A lysine at the end of a glycine-rich loop marks the binding site on the target, a NadR/Ttd14 AAA domain-containing protein from Gammaproteobacteria.

Target sequence: MVKPVFLGVTGTHSTGKSTFCEALKVSLECKGICVATIPSFGKLAVQQGIPLLTQHTYDSTMWFIDRTLEAQRTAADSAEVILVDRPIIDAVAYWNAAVEHRGKPAPMHQVDAVKSLITSQLPGYTTIVATRLDSSIALGPGRDTNLPFRASVDSHLHQILSDFGIQHQMLVPDVRDALLDSLHTQILRKLEHL

Starting 89-residue minibinder: GESDESEVARKLREANQEDREEAARLMQMMFEMMRQFGPGNDDRQLALYFYLLDDLADAADRELLAAFFRALEAGDLDEARRVLREFAQ

A model of the two together, with the target as the first chain:
Amino acid sequence: MVKPVFLGVTGTHSTGKSTFCEALKVSLECKGICVATIPSFGKLAVQQGIPLLTQHTYDSTMWFIDRTLEAQRTAADSAEVILVDRPIIDAVAYWNAAVEHRGKPAPMHQVDAVKSLITSQLPGYTTIVATRLDSSIALGPGRDTNLPFRASVDSHLHQILSDFGIQHQMLVPDVRDALLDSLHTQILRKLEHL
Amino acid sequence: GESDESEVARKLREANQEDREEAARLMQMMFEMMRQFGPGNDDRQLALYFYLLDDLADAADRELLAAFFRALEAGDLDEARRVLREFAQ
């Protein structure tokens, strides 16, 4: 009857979430721990023609939420640790940024539905790690300007963390390795108590 | 110990190589979409670029991905093909 440890990594795009998840997974697997990683589903969304970024809709948001929750449920049957690259709040942050970009408020019943899902699902996480956009760092070669939408997603994501009182630890480059070590130790300790 | 750290480093390099190989396949898919359908680009292509940036650990690989996407946006299929070959080697 061992409940898996859930760890989520949340944040706007291009902030190092996937590489952090992979480093933690490899570290835990080298200790013989069964680890599952839940992907962000963005690549599948492109393949299936799901509206993304500024085109992100309520239906897009529910598509991501449904995929993420199903993958979490399936992984819980066989993994001791589940690393979630973009918990459901990330899809909501993209939706909020897209709604703001388009200037058309979402219907209240849709807002209430996603709020209910956050409230019911996020307490199941042992740990949330949040990334933060550092606007002093270029996005990459040829993209030295900030993308306003990327910044909007970052702002909305951190607003969700605040509004829902979601406890989290911050991932910034200066502390990446120390955070990996700390989480590795915390996870091992949690598994021993289960 | 020391052997555990060496094994972690090796497994991480293997995982990064797998991520790089997947990125190359998706870049090939993006190239074929552009060639077949033209520059009807929308947020899906940009989103894929950002998802691939999230997966790539090496700054040089991220630079090649950026050059590839810039070539696609410009409709320069010859340059896009050249960059993709460089990335895949």

All structures and effects described here were computed rather than measured, and real binding may differ. Each trial altered the best design so far, called the parent.

## Trial 1: L48→D

Binder L48, in helix 2, rested against target V46. Its replacement with aspartate sharply decreased predicted affinity. No reliable pose emerged, possibly because a charge suited this hydrophobic contact poorly.

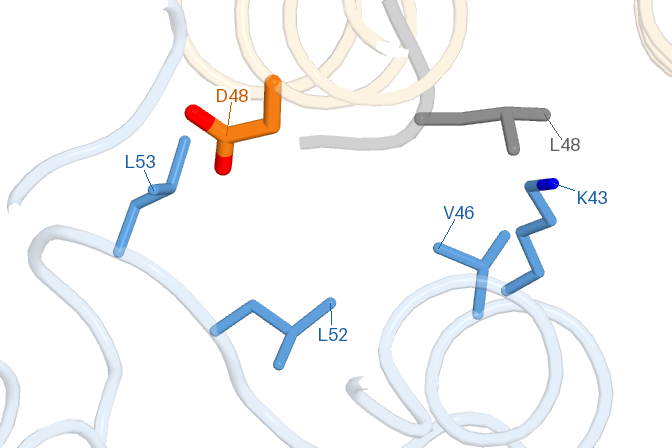
L48→D overlaid on the parent's pose near V46 and L52, with the old side chain gray, the new one orange and target residues blue. Dashes in these pictures mark polar contacts in a single prediction; the discussion ignores those that don't recur across predictions.

## Trial 2: F50→W

In helix 2, F50 lay against target H13 and L53. Tryptophan was predicted to impair binding. It met target S14 and L139 to P141 instead, and the binder shifted, suggesting that the larger ring did not fit the original space.

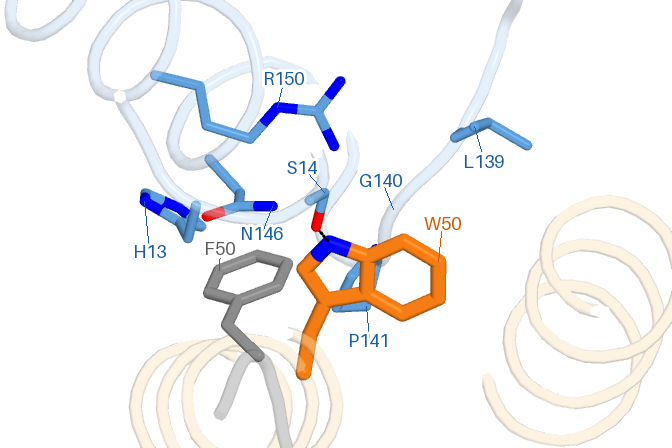
F50→W with target H13, S14 and L139 to P141.

## Trial 3: A47→L and D55→P

On helix 2, A47 touched target L52 and L53, while D55 hydrogen-bonded to target S18 and paired with K43. Predicted affinity fell steeply, leaving the pose uncertain. Leucine may have crowded the interface, or proline disrupted the helix and its polar contacts.

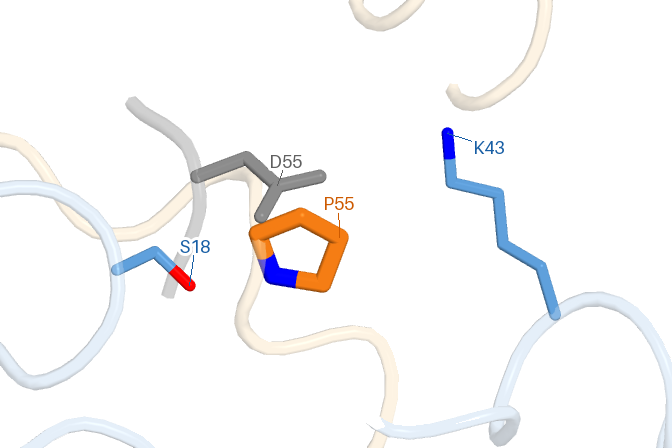
D55→P with target S18 and K43.

## Trial 4: D43→M and L48→W

Binder D43, in helix 2, touched target L53 and hydrogen-bonded to T54; binder L48 met V46. The pair was predicted to impair binding severely. No dependable complex formed, perhaps because of tryptophan's bulk, though neither replacement was tested alone.

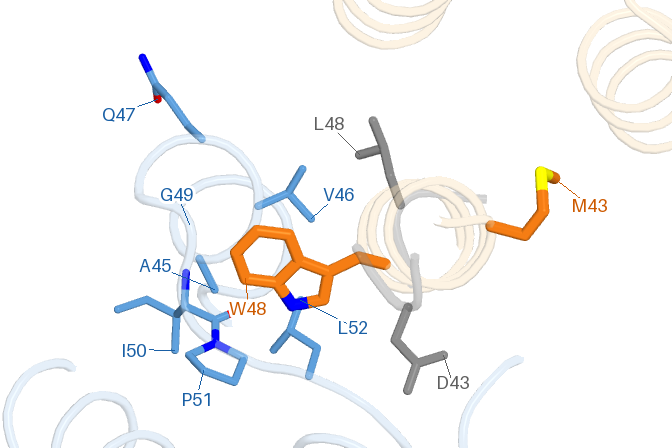
D43→M and L48→W overlaid on the parent's pose near target V46, Q47 and L52.

## Trial 5: L48→Y and D54→Y

Binder L48 contacted target V46, and D54, further along helix 2, engaged the target's S14 backbone and formed salt bridges with K17 and R86. With tyrosine at both, predicted affinity decreased greatly. The pose was unresolved, plausibly through added bulk or lost charge pairing.

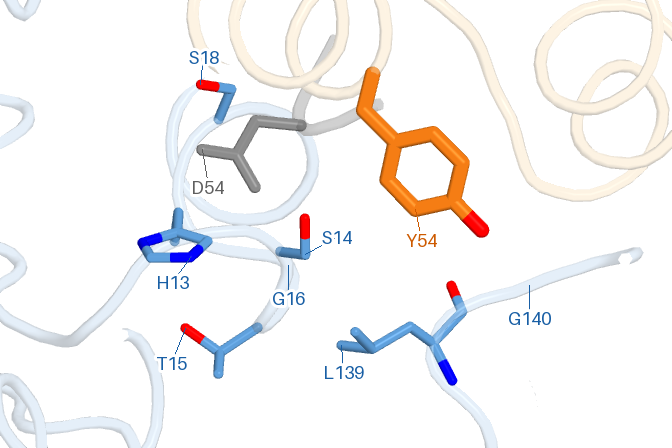
D54→Y overlaid on the parent's pose beside target H13 to G16.

## Trial 6: L48→K and F69→V

Binder L48 lay on target V46, and F69, in helix 3, on target R143. These replacements brought a large decrease in predicted affinity and no trustworthy pose. Either a charge beside V46 or the missing ring could have been responsible.

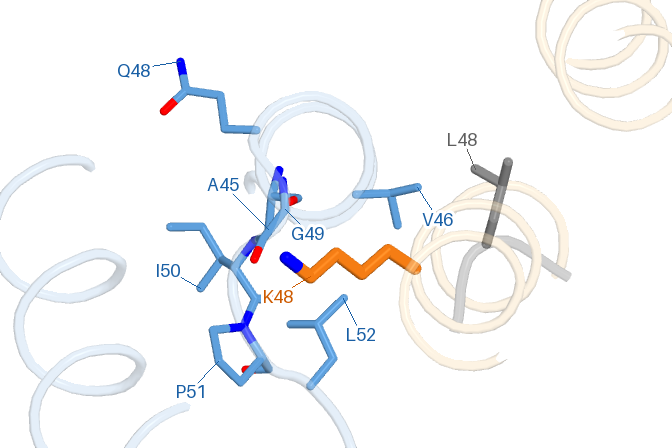
L48→K overlaid on the parent's pose near target V46 and L52.

## Trial 7: D43→V

Valine replaced the binder aspartate that contacted target L53 and T54. Predicted affinity was essentially unchanged, and the parent was retained. Valine sat against target L53 and Q55, perhaps offsetting the lost hydrogen bonds to T54.

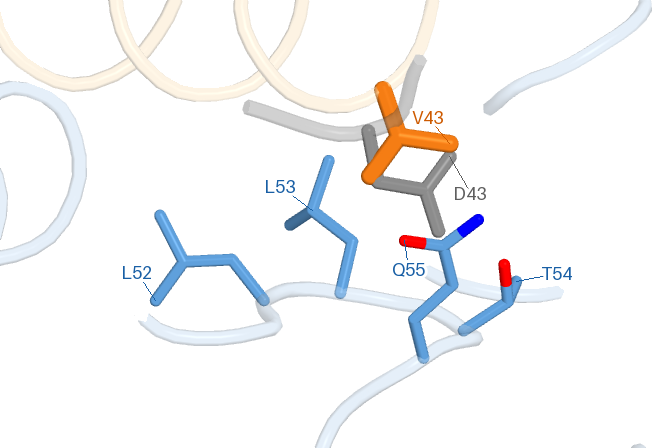
D43→V with target L52 to Q55.

## Trial 8: D43→K

The same aspartate, beside target L53 and T54, became lysine. This was predicted to impair binding strongly, and the binder could not be placed reliably. Since valine was tolerated, lysine's positive charge or length was a likelier cause than the lost hydrogen bonds.

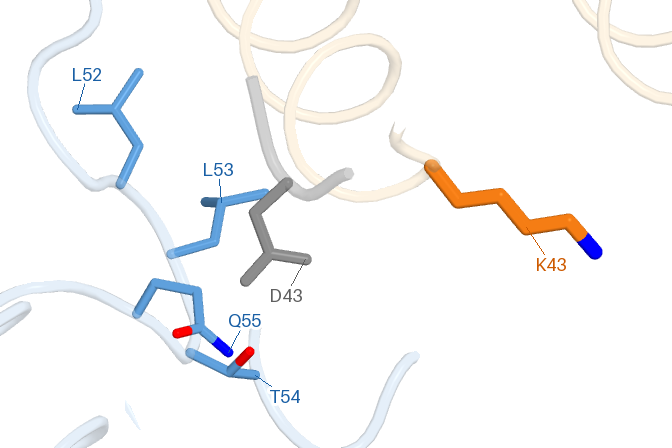
D43→K overlaid on the parent's pose near target L52 to Q55.

## Trial 9: D54→L

Binder D54, the partner of target S14, K17 and R86, became leucine. Predicted affinity dropped sharply, with no credible pose. Leucine is similar in size but nonpolar, suggesting that this pocket needed the carboxylate's charge and hydrogen bonding.

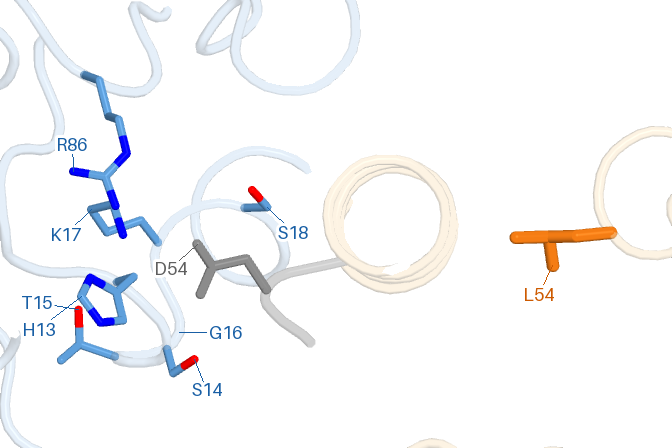
D54→L overlaid on the parent's pose near target S14, K17 and R86.

## Trial 10: R44→S

From helix 2, R44 reached target G49. Shortening it to serine decreased predicted affinity. Serine made no lasting contact, the pose moved and binder L46 left target L53, so the long side chain may have steadied this end of the helix.

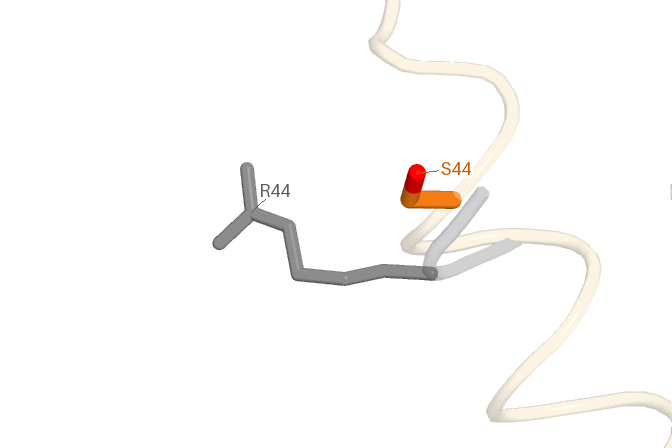
R44→S with the parent overlaid on the new pose and no target residue near enough to draw.

## Trial 11: F50→N

Asparagine replaced the binder ring lying against target H13 and L53. Predicted affinity increased greatly, and this design became the parent. N50 stayed against H13 and hydrogen-bonded to both it and target N146, while binder D54 gained a bond to the target's G16 backbone. A compact polar side chain apparently matched these neighbours better than either aromatic residue.

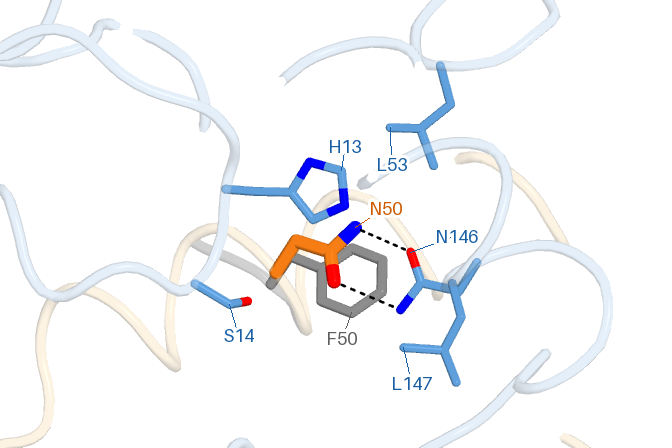
F50→N with target H13, L53 and N146.

## Trial 12: D43→L and D54→Y

In the new parent, D43 bonded to target T54, and D54 engaged the target's S14 to G16 backbone, K17 and R86. Replacing both was predicted to impair binding greatly. No pose was convincing; the single replacements in trials 7 and 9 pointed to losing D54 as the likelier cause.

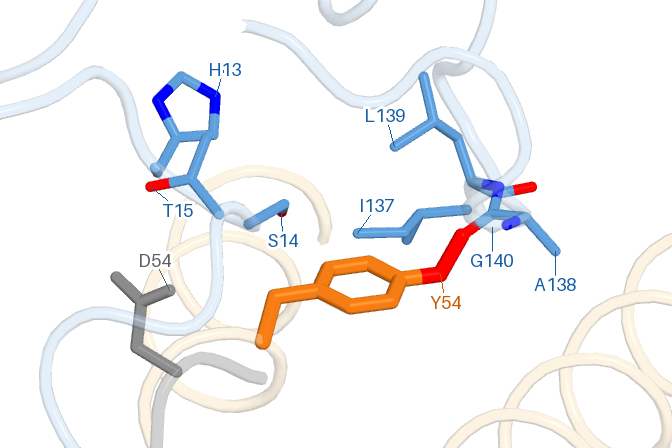
D54→Y with target H13 to T15 and I137 to G140.

## Trial 13: L56→Q

L56, in a binder loop, only grazed target T19. Glutamine caused a steep decrease in predicted affinity and left the pose undetermined. So marginal a contact did not explain the result.

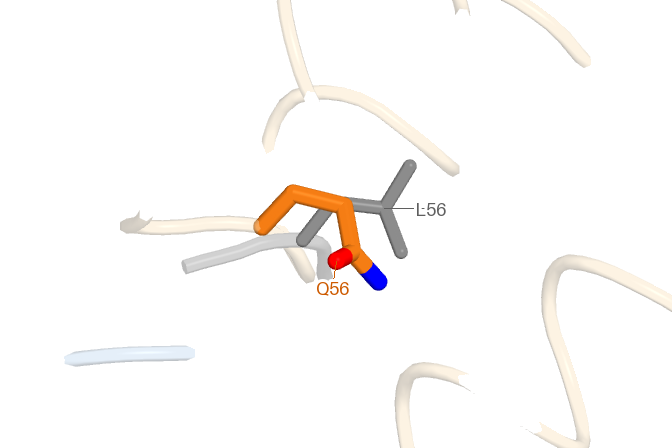
L56→Q, with no target residue close enough to show.

## Trial 14: A66→Q and R70→K

In helix 3, A66 brushed target G140 and R70 rested on it. Together, the replacements decreased predicted affinity. Glutamine settled against G140, whereas lysine only skimmed target P141. Losing arginine's contact may have outweighed the gain, but the effects were not separated.

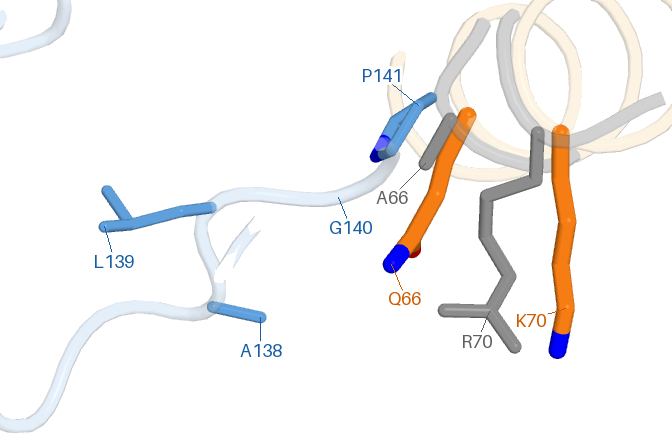
A66→Q and R70→K with target A138 to P141.

## Trial 15: L46→T

L46, in helix 2, nestled among target L53, P141 and N146. Threonine was predicted to impair binding. It kept only the L53 contact, and binder N50 lost its bond to N146, suggesting that leucine's reach helped hold these target segments against the binder.

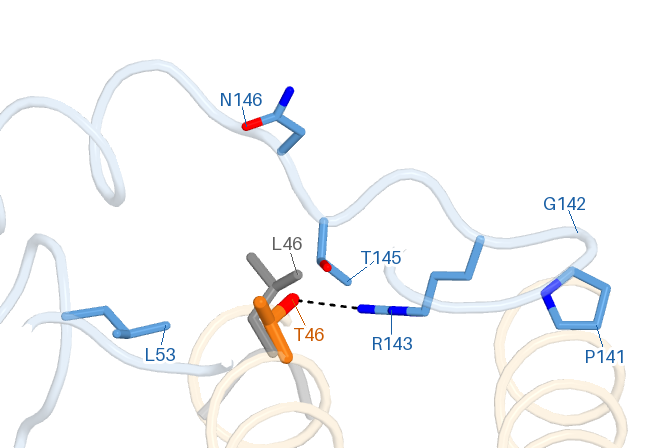
L46→T with target L53, P141 and N146.

## Trial 16: E73→D

E73, in helix 3, touched target P141 and hydrogen-bonded to the G142 backbone. With the shorter aspartate, predicted affinity decreased sharply. It paired with target R143 instead, while binder Y49, N50 and D54 each lost a contact. The new salt bridge may have drawn the target loop into a less favorable position.

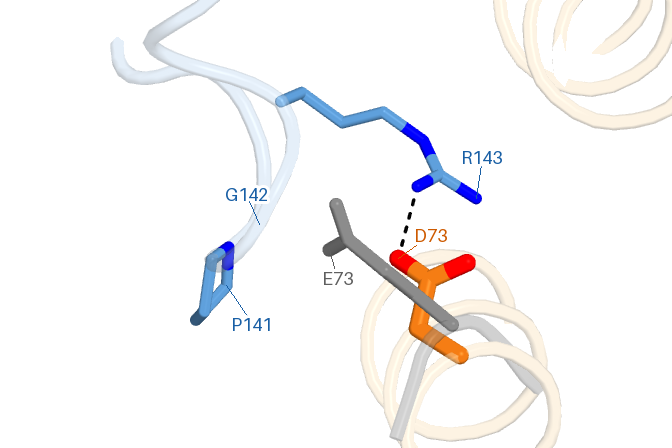
E73→D with target P141, G142 and R143.

## Trial 17: M29→W and L53→E

Binder M29, in helix 1, contacted target Q47, and binder L53, in helix 2, scarcely reached target S14. The pair was predicted to improve binding and was carried forward. Tryptophan covered target V46 as well as Q47, and glutamate hydrogen-bonded to S14. Broader packing, the new bond or both could have contributed.

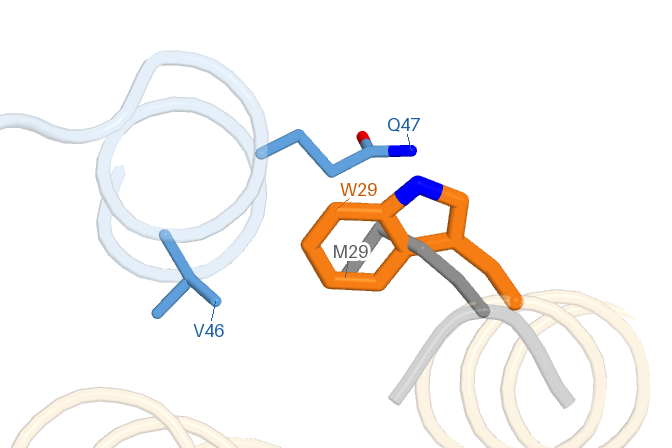
M29→W with target V46 and Q47.

## Trial 18: R44→Q and R70→W

Binder R44 hydrogen-bonded to the target backbone at V46 and Q47, and binder R70 lay against P141. Predicted affinity stayed about level, so the parent was kept. Glutamine bonded to the target's I50 backbone and tryptophan covered G140 and P141, possibly trading old contacts for comparable ones.

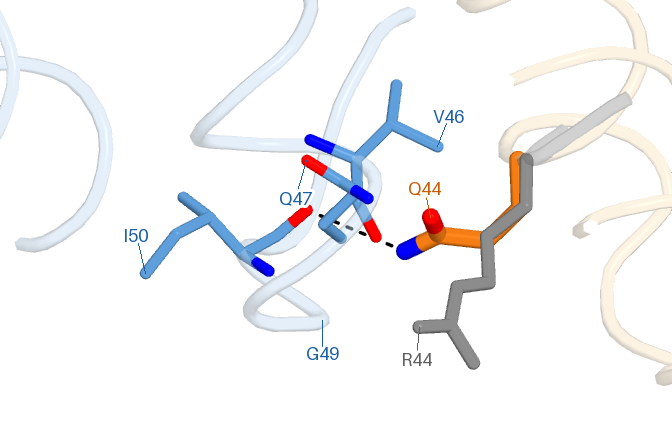
R44→Q with target V46, Q47 and I50.

## The final design and the target's preferences

The best design came from trial 17 and carried M29→W, F50→N and L53→E. Its modelled interface was confident, and its predicted affinity was far above that of the start.

Final sequence: GESDESEVARKLREANQEDREEAARLMQWMFEMMRQFGPGNDDRQLALYNYLEDDLADAADRELLAAFFRALEAGDLDEARRVLREFAQ

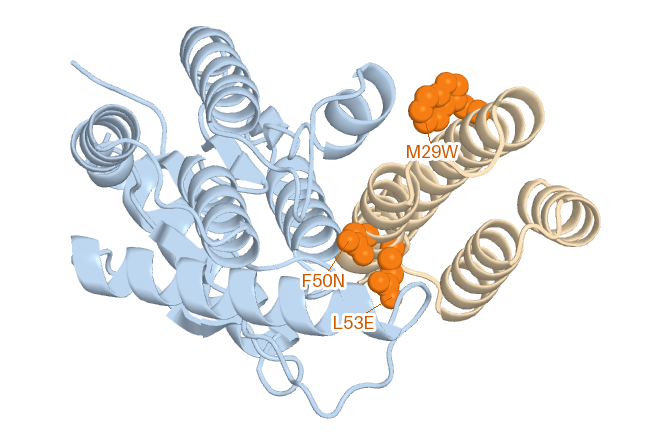
The final complex, with the target pale blue, the binder pale orange and the replaced side chains as orange spheres.

The predictions favored an interface centered on binder helix 2, with polar groups facing the target's glycine-rich loop: aspartate at 54 for the backbone and K17, and asparagine rather than an aromatic ring at 50 for H13. Around these, they favored leucine at binder positions 46, 48 and 56, a long polar side chain at 44 and glutamate at 73. Tryptophan at 29 and glutamate at 53 were supported only as a pair, and position 43 accepted aspartate or valine.

The replacements to avoid, by these predictions, were those that removed the charge at 54, shortened 44 to serine or 46 to threonine, or introduced aspartate at 48 or 73, lysine at 43 or glutamine at 56. Aromatic residues or lysine at 48, leucine at 47, proline at 55 and valine at 69 also fared poorly, but were tested only alongside other replacements.